# Substitutions in an antibody Fv against an ArsC family reductase

The target is an ArsC family reductase: MTVKIFGIKNCDTMKKAFKFFEQHNIDFEFHDYKKQGLSEALAQEFIAHIPLETLVNKRGTTWRKLDDAIKDRLSTDNAAALMIENTSVIKRPIVLNKGQYLVGFNLGDYEKEFC

The starting Fv, with heavy (H:) and light (L:) chains each numbered sequentially: VH: EVQLVESGGGLVQPGGSLRLSCAASGFTIRLYPMNWVRQAPGKGLEWVGEIKSIVYFGTTHYAESVKGRFTISRDDSKNSLYLQMNSLKTEDTAVYYCARITYGADGGSGGTPGLDPWGQGTTVTVSS VL: DIVMTQTPLSLSVTPGQPASISCKSSQSLVDDEGDNLLNWVLQKPGQSPQRLIYEASNRASGVPDRFSGSGSGTDFTLKISRVEAEDVGVYYCMQLLGLITFGQGTKLEIK

However plausible, the structures and binding effects described here are computed predictions, not measurements.

## Round 1: H:Leu31Val + H:Thr102Arg

Engineering H:Leu31Val + H:Thr102Arg into the starting design makes it a looser predicted partner for the target. In CDR-H1, H:Leu31 rests against target Glu40, Ala80 and Ala81, while H:Thr102 in CDR-H3 has no stable contact. The variant cannot be placed reliably, so the cause is unresolved. The starting design remains the parent, the best design so far, on which each round builds.

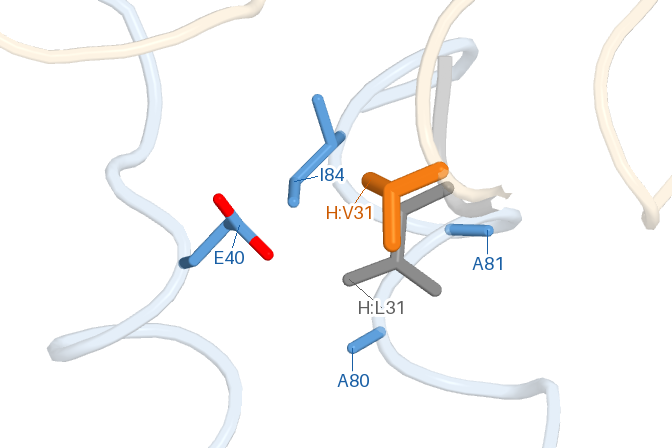
H:Leu31Val beside target Glu40, Ala80, Ala81 and Ile84, with the old side chain gray, the new one orange and target residues blue. In every panel, a dashed line is a polar contact in that particular model; the description keeps to bonds found in a majority of the models.

## Round 2: H:Phe27Tyr + H:Thr28Lys + H:Ile54Val

As I read the prediction, H:Phe27Tyr + H:Thr28Lys + H:Ile54Val is a large loss for binding. In the parent, H:Thr28 hydrogen-bonds to target Glu40 through both backbone and side chain, H:Phe27 grazes that glutamate, and H:Ile54 in CDR-H2 lies against target Asn78. Losing the threonine hydroxyl may matter, but no dependable complex emerges to show it. The parent stays.

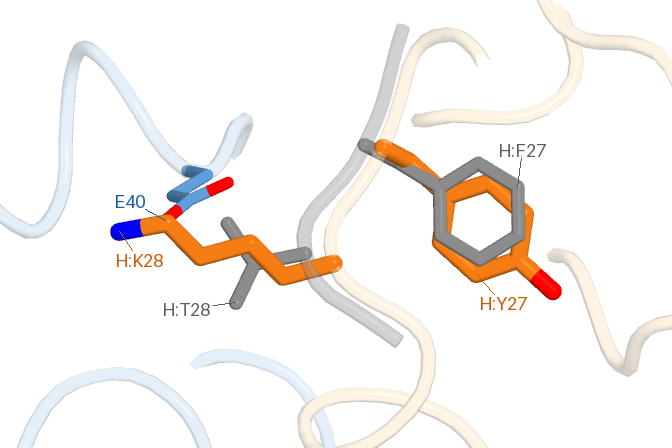
H:Thr28Lys and H:Phe27Tyr beside target Glu40.

## Round 3: H:Phe27Ser + H:Tyr32Ser + H:Tyr103Pro

With the parent as the baseline, H:Phe27Ser + H:Tyr32Ser + H:Tyr103Pro sharply lowers predicted affinity and is dropped. H:Tyr32 normally hydrogen-bonds to target Glu40 and leans on Ile84, while H:Tyr103 meets target Glu85. Removing these rings along with that of H:Phe27 could cost both contact surface and loop shape, though the variant's placement is uncertain.

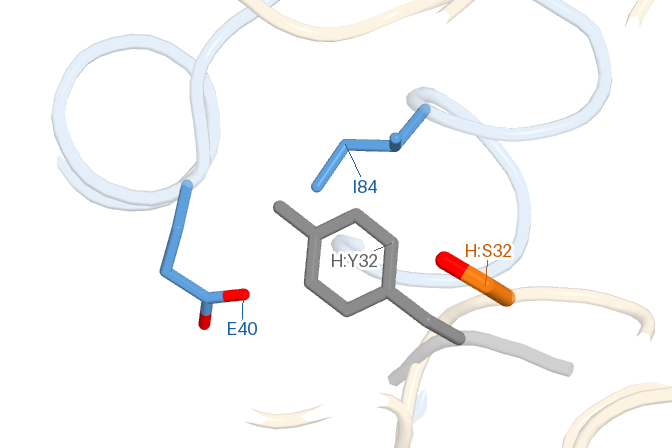
H:Tyr32Ser with target Glu40 and Ile84.

## Round 4: H:Arg30Met + H:Leu31Val + H:Pro33His

Against the target, H:Arg30Met + H:Leu31Val + H:Pro33His is predicted to perform on par with the parent. Methionine gives up the arginine's faint contact with target Asp77, and valine keeps target Glu40 and Ala81 but loses Ala80. Histidine hydrogen-bonds to target Glu85, which proline only brushes, while H:Ser53 loses its own bond to that carboxylate. Trading one donor for another may explain the tie. The parent is kept.

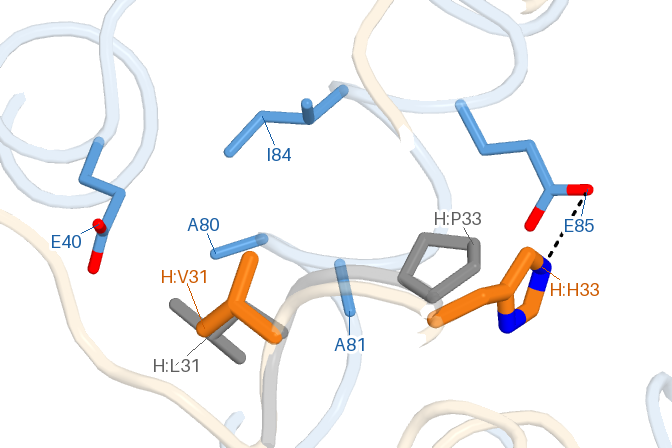
H:Leu31Val and H:Pro33His among target Glu40, Ala80, Ala81, Ile84 and Glu85.

## Round 5: H:Phe27Trp + H:Gly108His + H:Ser109Ile

If H:Phe27Trp + H:Gly108His + H:Ser109Ile is built in, the target is expected to find the Fv a much looser partner. Neither CDR-H3 residue holds the target steadily in the parent, and H:Phe27 only skims target Glu40. All three replacements add bulk, so crowding is possible, but without a credible bound model that remains a guess. None is retained.

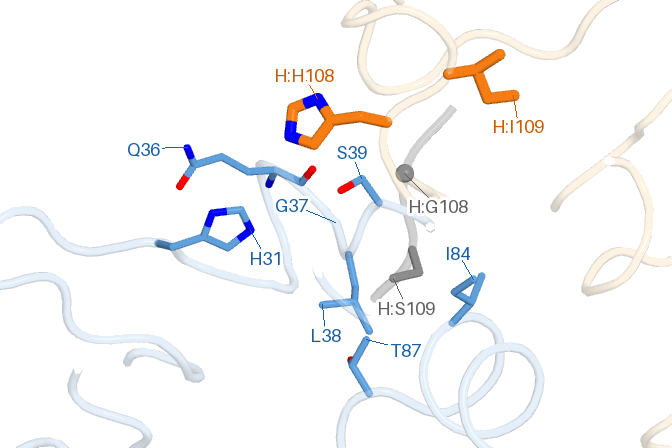
H:Gly108His and H:Ser109Ile laid onto the parent's pose, near target His31, Gln36, Gly37, Leu38, Ser39, Ile84 and Thr87.

## Round 6: H:Leu31Val + H:Tyr56His + H:Gly110Asp

To my eye, H:Leu31Val + H:Tyr56His + H:Gly110Asp is a loss for modelled binding. Of the leucine's partners, valine retains only target Ala81. H:His56 exchanges the tyrosine's contact with target Ile70 for a hydrogen bond to target Glu85, and H:Ser53 again loses its bond there. H:Asp110 forms a salt bridge with target Lys34, which glycine scarcely reaches. The new polar contacts apparently fail to repay the lost packing, and the parent stands.

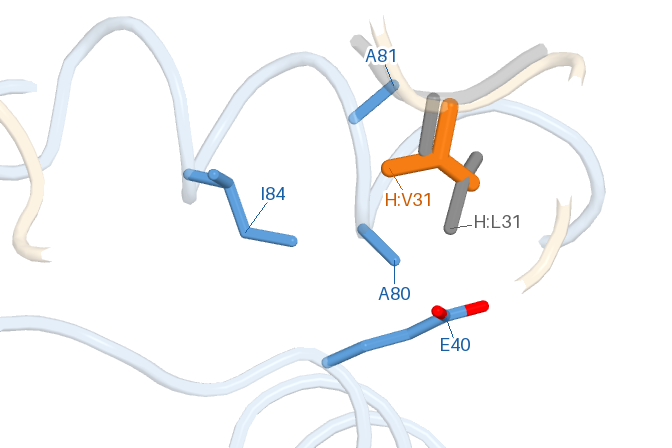
H:Leu31Val facing target Glu40, Ala80, Ala81 and Ile84.

## Round 7: H:Phe27Gln + H:Gly110Asp + L:Asp35Ile

Relative to the parent, H:Phe27Gln + H:Gly110Asp + L:Asp35Ile greatly lowers computed affinity and is set aside. Contacts explain little: the original heavy-chain residues touch the target only lightly, L:Asp35 has no steady partner, and the variant has no trustworthy pose. Every set replacing H:Phe27 has fared much worse, suggesting that its ring supports CDR-H1, although it never changes alone.

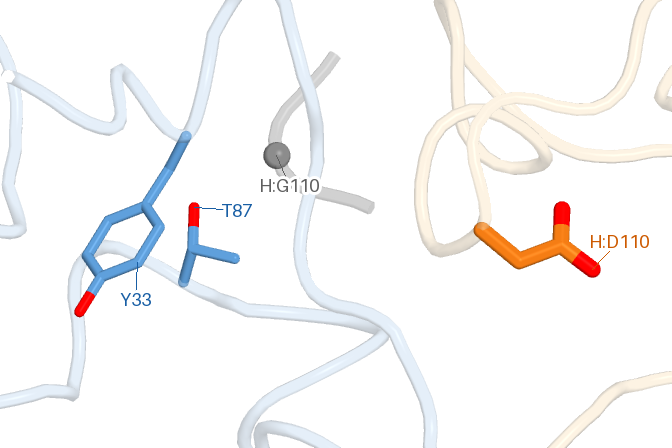
H:Gly110Asp laid onto the parent's pose, with target Tyr33 and Thr87.

## Round 8: H:Arg30Leu + H:Ile54Leu + H:Phe57Arg

The H:Arg30Leu + H:Ile54Leu + H:Phe57Arg variant performs far worse than the parent in prediction. H:Phe57 ordinarily lies across target Ala69, Ile70 and Arg73, with H:Ile54 against target Asn78 and H:Arg30 just reaching Asp77. Arginine at H:57 would bring positive charge to a largely nonpolar patch that already carries an arginine. That mismatch is only an inference, since the new geometry is unresolved. The parent is unchanged.

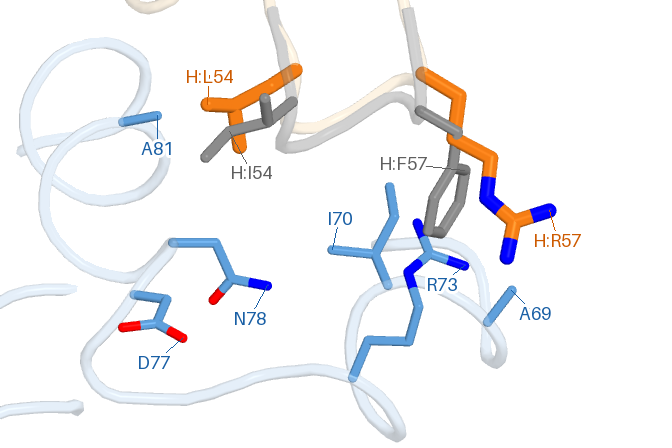
H:Phe57Arg and H:Ile54Leu with target Ala69, Ile70, Arg73, Asp77, Asn78 and Ala81.

## Round 9: H:Leu31Val + H:Leu115Arg

With H:Leu31Val + H:Leu115Arg engineered in, the Fv is predicted to be an essentially unchanged partner. Valine keeps only target Ala81, and neither residue at H:115 engages the target steadily. The pose shifts, however: H:Tyr56 hydrogen-bonds to target Asn86, L:Glu33 does so to target Thr62, and L:Asp35 pairs with target Lys34. Meanwhile H:Ile54 leaves target Asn78 and H:Tyr103 leaves target Glu85. Gains and losses seem to cancel, and the parent stays.

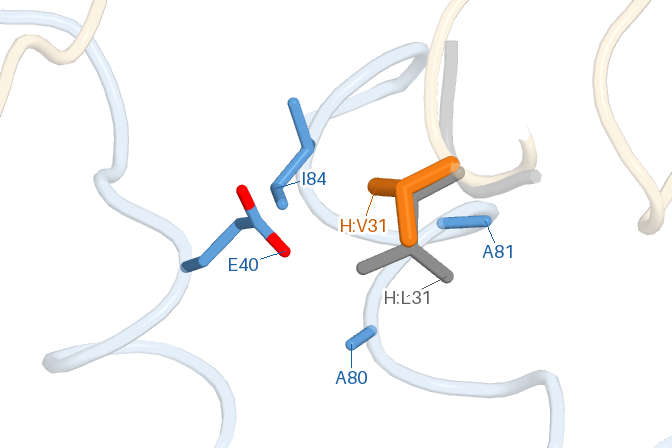
H:Leu31Val alongside target Glu40, Ala80, Ala81 and Ile84.

## Round 10: H:Ile54Asn + H:Ala105Gln

I see H:Ile54Asn + H:Ala105Gln as a loss for predicted binding. Asparagine puts a polar amide where isoleucine sits against target Asn78, and glutamine enlarges a CDR-H3 residue that just reaches target Lys35. Either could disturb the fit, but the modelled complex is too uncertain to tell. Both are discarded.

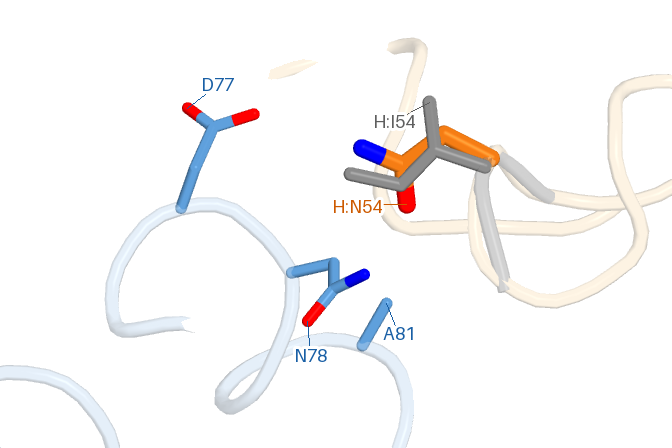
H:Ile54Asn near target Asp77, Asn78 and Ala81.

## Round 11: H:Thr28Ser + H:Pro33Ala + H:Tyr56Met

Compared with the parent, H:Thr28Ser + H:Pro33Ala + H:Tyr56Met steeply lowers expected affinity and is not adopted. Serine keeps a hydroxyl that could serve target Glu40, but alanine removes a backbone constraint near target Glu85, and methionine replaces the ring resting on target Ile70. Looser loops or poorer packing are plausible causes, with no reliable pose to distinguish them.

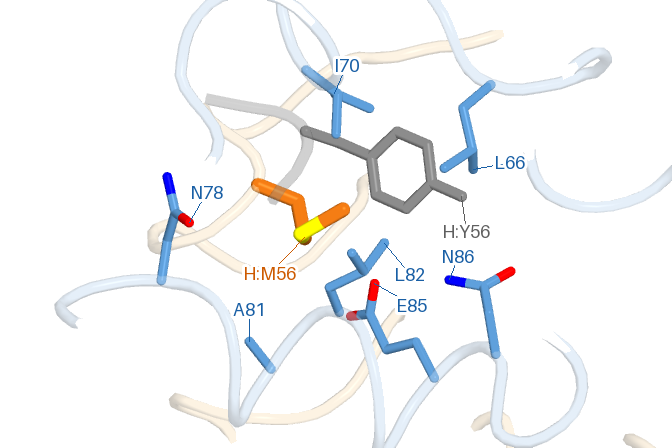
H:Tyr56Met amid target Leu66, Ile70, Asn78, Ala81, Leu82, Glu85 and Asn86.

## Round 12: H:Thr28Arg + H:Leu31Ile + H:Ser109Gln

Against the target, H:Thr28Arg + H:Leu31Ile + H:Ser109Gln is computed to perform far worse than the parent, which is kept. The set removes the hydroxyl bonded to target Glu40, alters the branching beside target Ala80 and Ala81, and lengthens a residue with no stable contact. No convincing complex results. As in round 2, offering Glu40 a positive charge from H:28 does not rescue the combination.

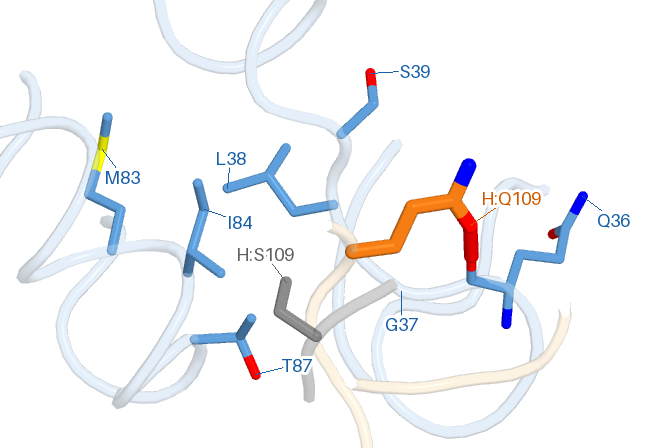
H:Ser109Gln with target Gln36, Gly37, Leu38, Ser39, Met83, Ile84 and Thr87.

## Round 13: H:Tyr103Lys + H:Gly110Asp

If H:Tyr103Lys + H:Gly110Asp is introduced, the target is predicted to find the Fv a far tighter partner. The tyrosine's contact with target Glu85 and the glycine's light touch on target Lys34 disappear, and neither new residue holds the target steadily. Instead the pose shifts. H:Tyr56 hydrogen-bonds to target Asn86, L:Glu33 bonds to target Thr62, and L:Asp32 settles against target Lys65, while H:Ser53 releases target Glu85.

The benefit therefore looks indirect. Both new hydrogen bonds also appear in round 9 without a gain, so they do not fully explain it, and neither substitution is tested alone. This variant becomes the parent.

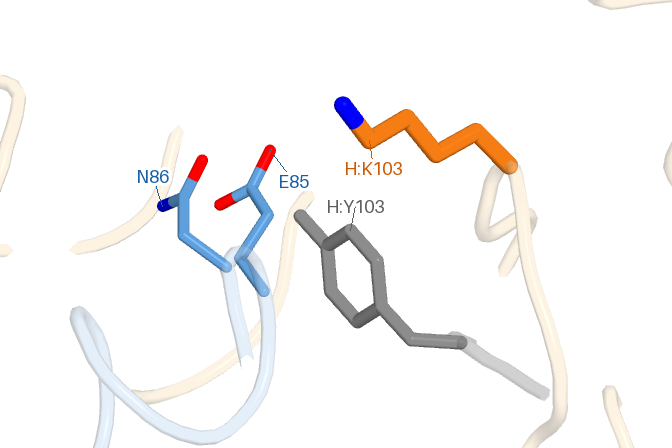
H:Tyr103Lys near target Glu85 and Asn86, with the old binder laid onto the new pose.

## Round 14: H:Asp110Gly + H:Leu115Arg + L:Tyr54Gln

The way I read it, H:Asp110Gly + H:Leu115Arg + L:Tyr54Gln is a predicted gain for binding over the new parent. The restored glycine grazes target Ala41, and H:115 still has no steady contact. In the light-chain framework, L:Tyr54's hydrogen bond to the backbone of target Lys34 gives way to a faint glutamine contact with target Lys35. H:Tyr32 also loses its bond and packing with target Glu40. These changes, mostly losses, do not explain the improvement. All three substitutions are carried forward.

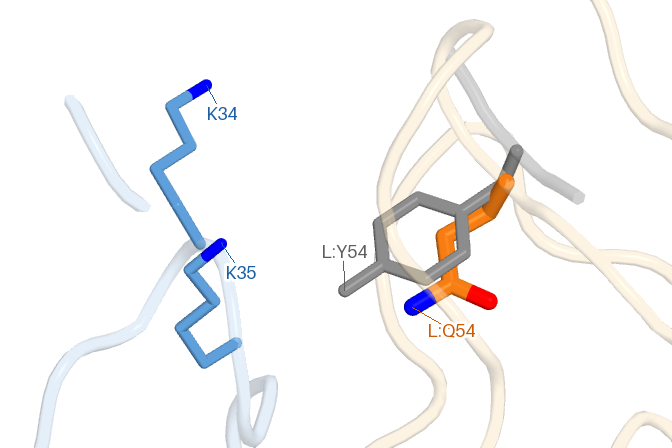
L:Tyr54Gln beside target Lys34 and Lys35.

## The resulting design: H:Tyr103Lys + H:Leu115Arg + L:Tyr54Gln

The round 14 variant is the best overall, with a confidently modelled interface and far better predicted binding than the start.

Its sequence is: VH: EVQLVESGGGLVQPGGSLRLSCAASGFTIRLYPMNWVRQAPGKGLEWVGEIKSIVYFGTTHYAESVKGRFTISRDDSKNSLYLQMNSLKTEDTAVYYCARITKGADGGSGGTPGRDPWGQGTTVTVSS VL: DIVMTQTPLSLSVTPGQPASISCKSSQSLVDDEGDNLLNWVLQKPGQSPQRLIQEASNRASGVPDRFSGSGSGTDFTLKISRVEAEDVGVYYCMQLLGLITFGQGTKLEIK

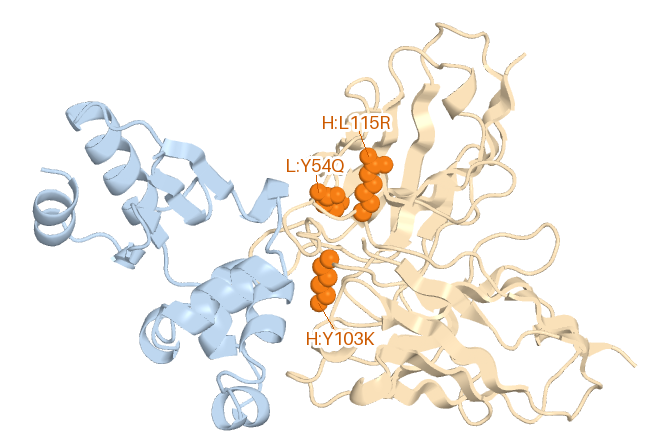
The whole final complex, with the target pale blue, the binder pale orange and side chains that differ from the start as orange spheres.

## What this target wants from a binder

The predictions favor keeping CDR-H2 hydrophobic. Aliphatic H:Ile54 and H:Val55 together cover target Asn78, Ala81 and Leu82. Aromatic H:Tyr56 and H:Phe57 share target Ile70, with the tyrosine also bonding to Asn86 and the phenylalanine reaching Ala69 and Arg73. In CDR-H1, they favor a small hydrogen-bonding H:Thr28 at target Glu40, an aliphatic H:Leu31 at target Ala81 and the H:Tyr32 ring at target Ile84. Valine at H:31 is tolerated in some combinations.

On the light chain, the favored side chains are acidic. L:Asp35 and L:Glu55 form salt bridges with target Lys34, L:Asp32 meets target Lys65, and L:Glu33 hydrogen-bonds to target Thr62 and Ser88. In CDR-H3, small H:Ala105 fits against target Lys35 and Gln36. The three retained substitutions make little direct contact and may instead influence how the Fv sits.

The predictions disfavor sets that replace H:Phe27, H:Thr28, H:Ile54, H:Tyr56 or H:Phe57, though no round isolates any of them. They also caution against trading established packing for a new hydrogen bond or salt bridge.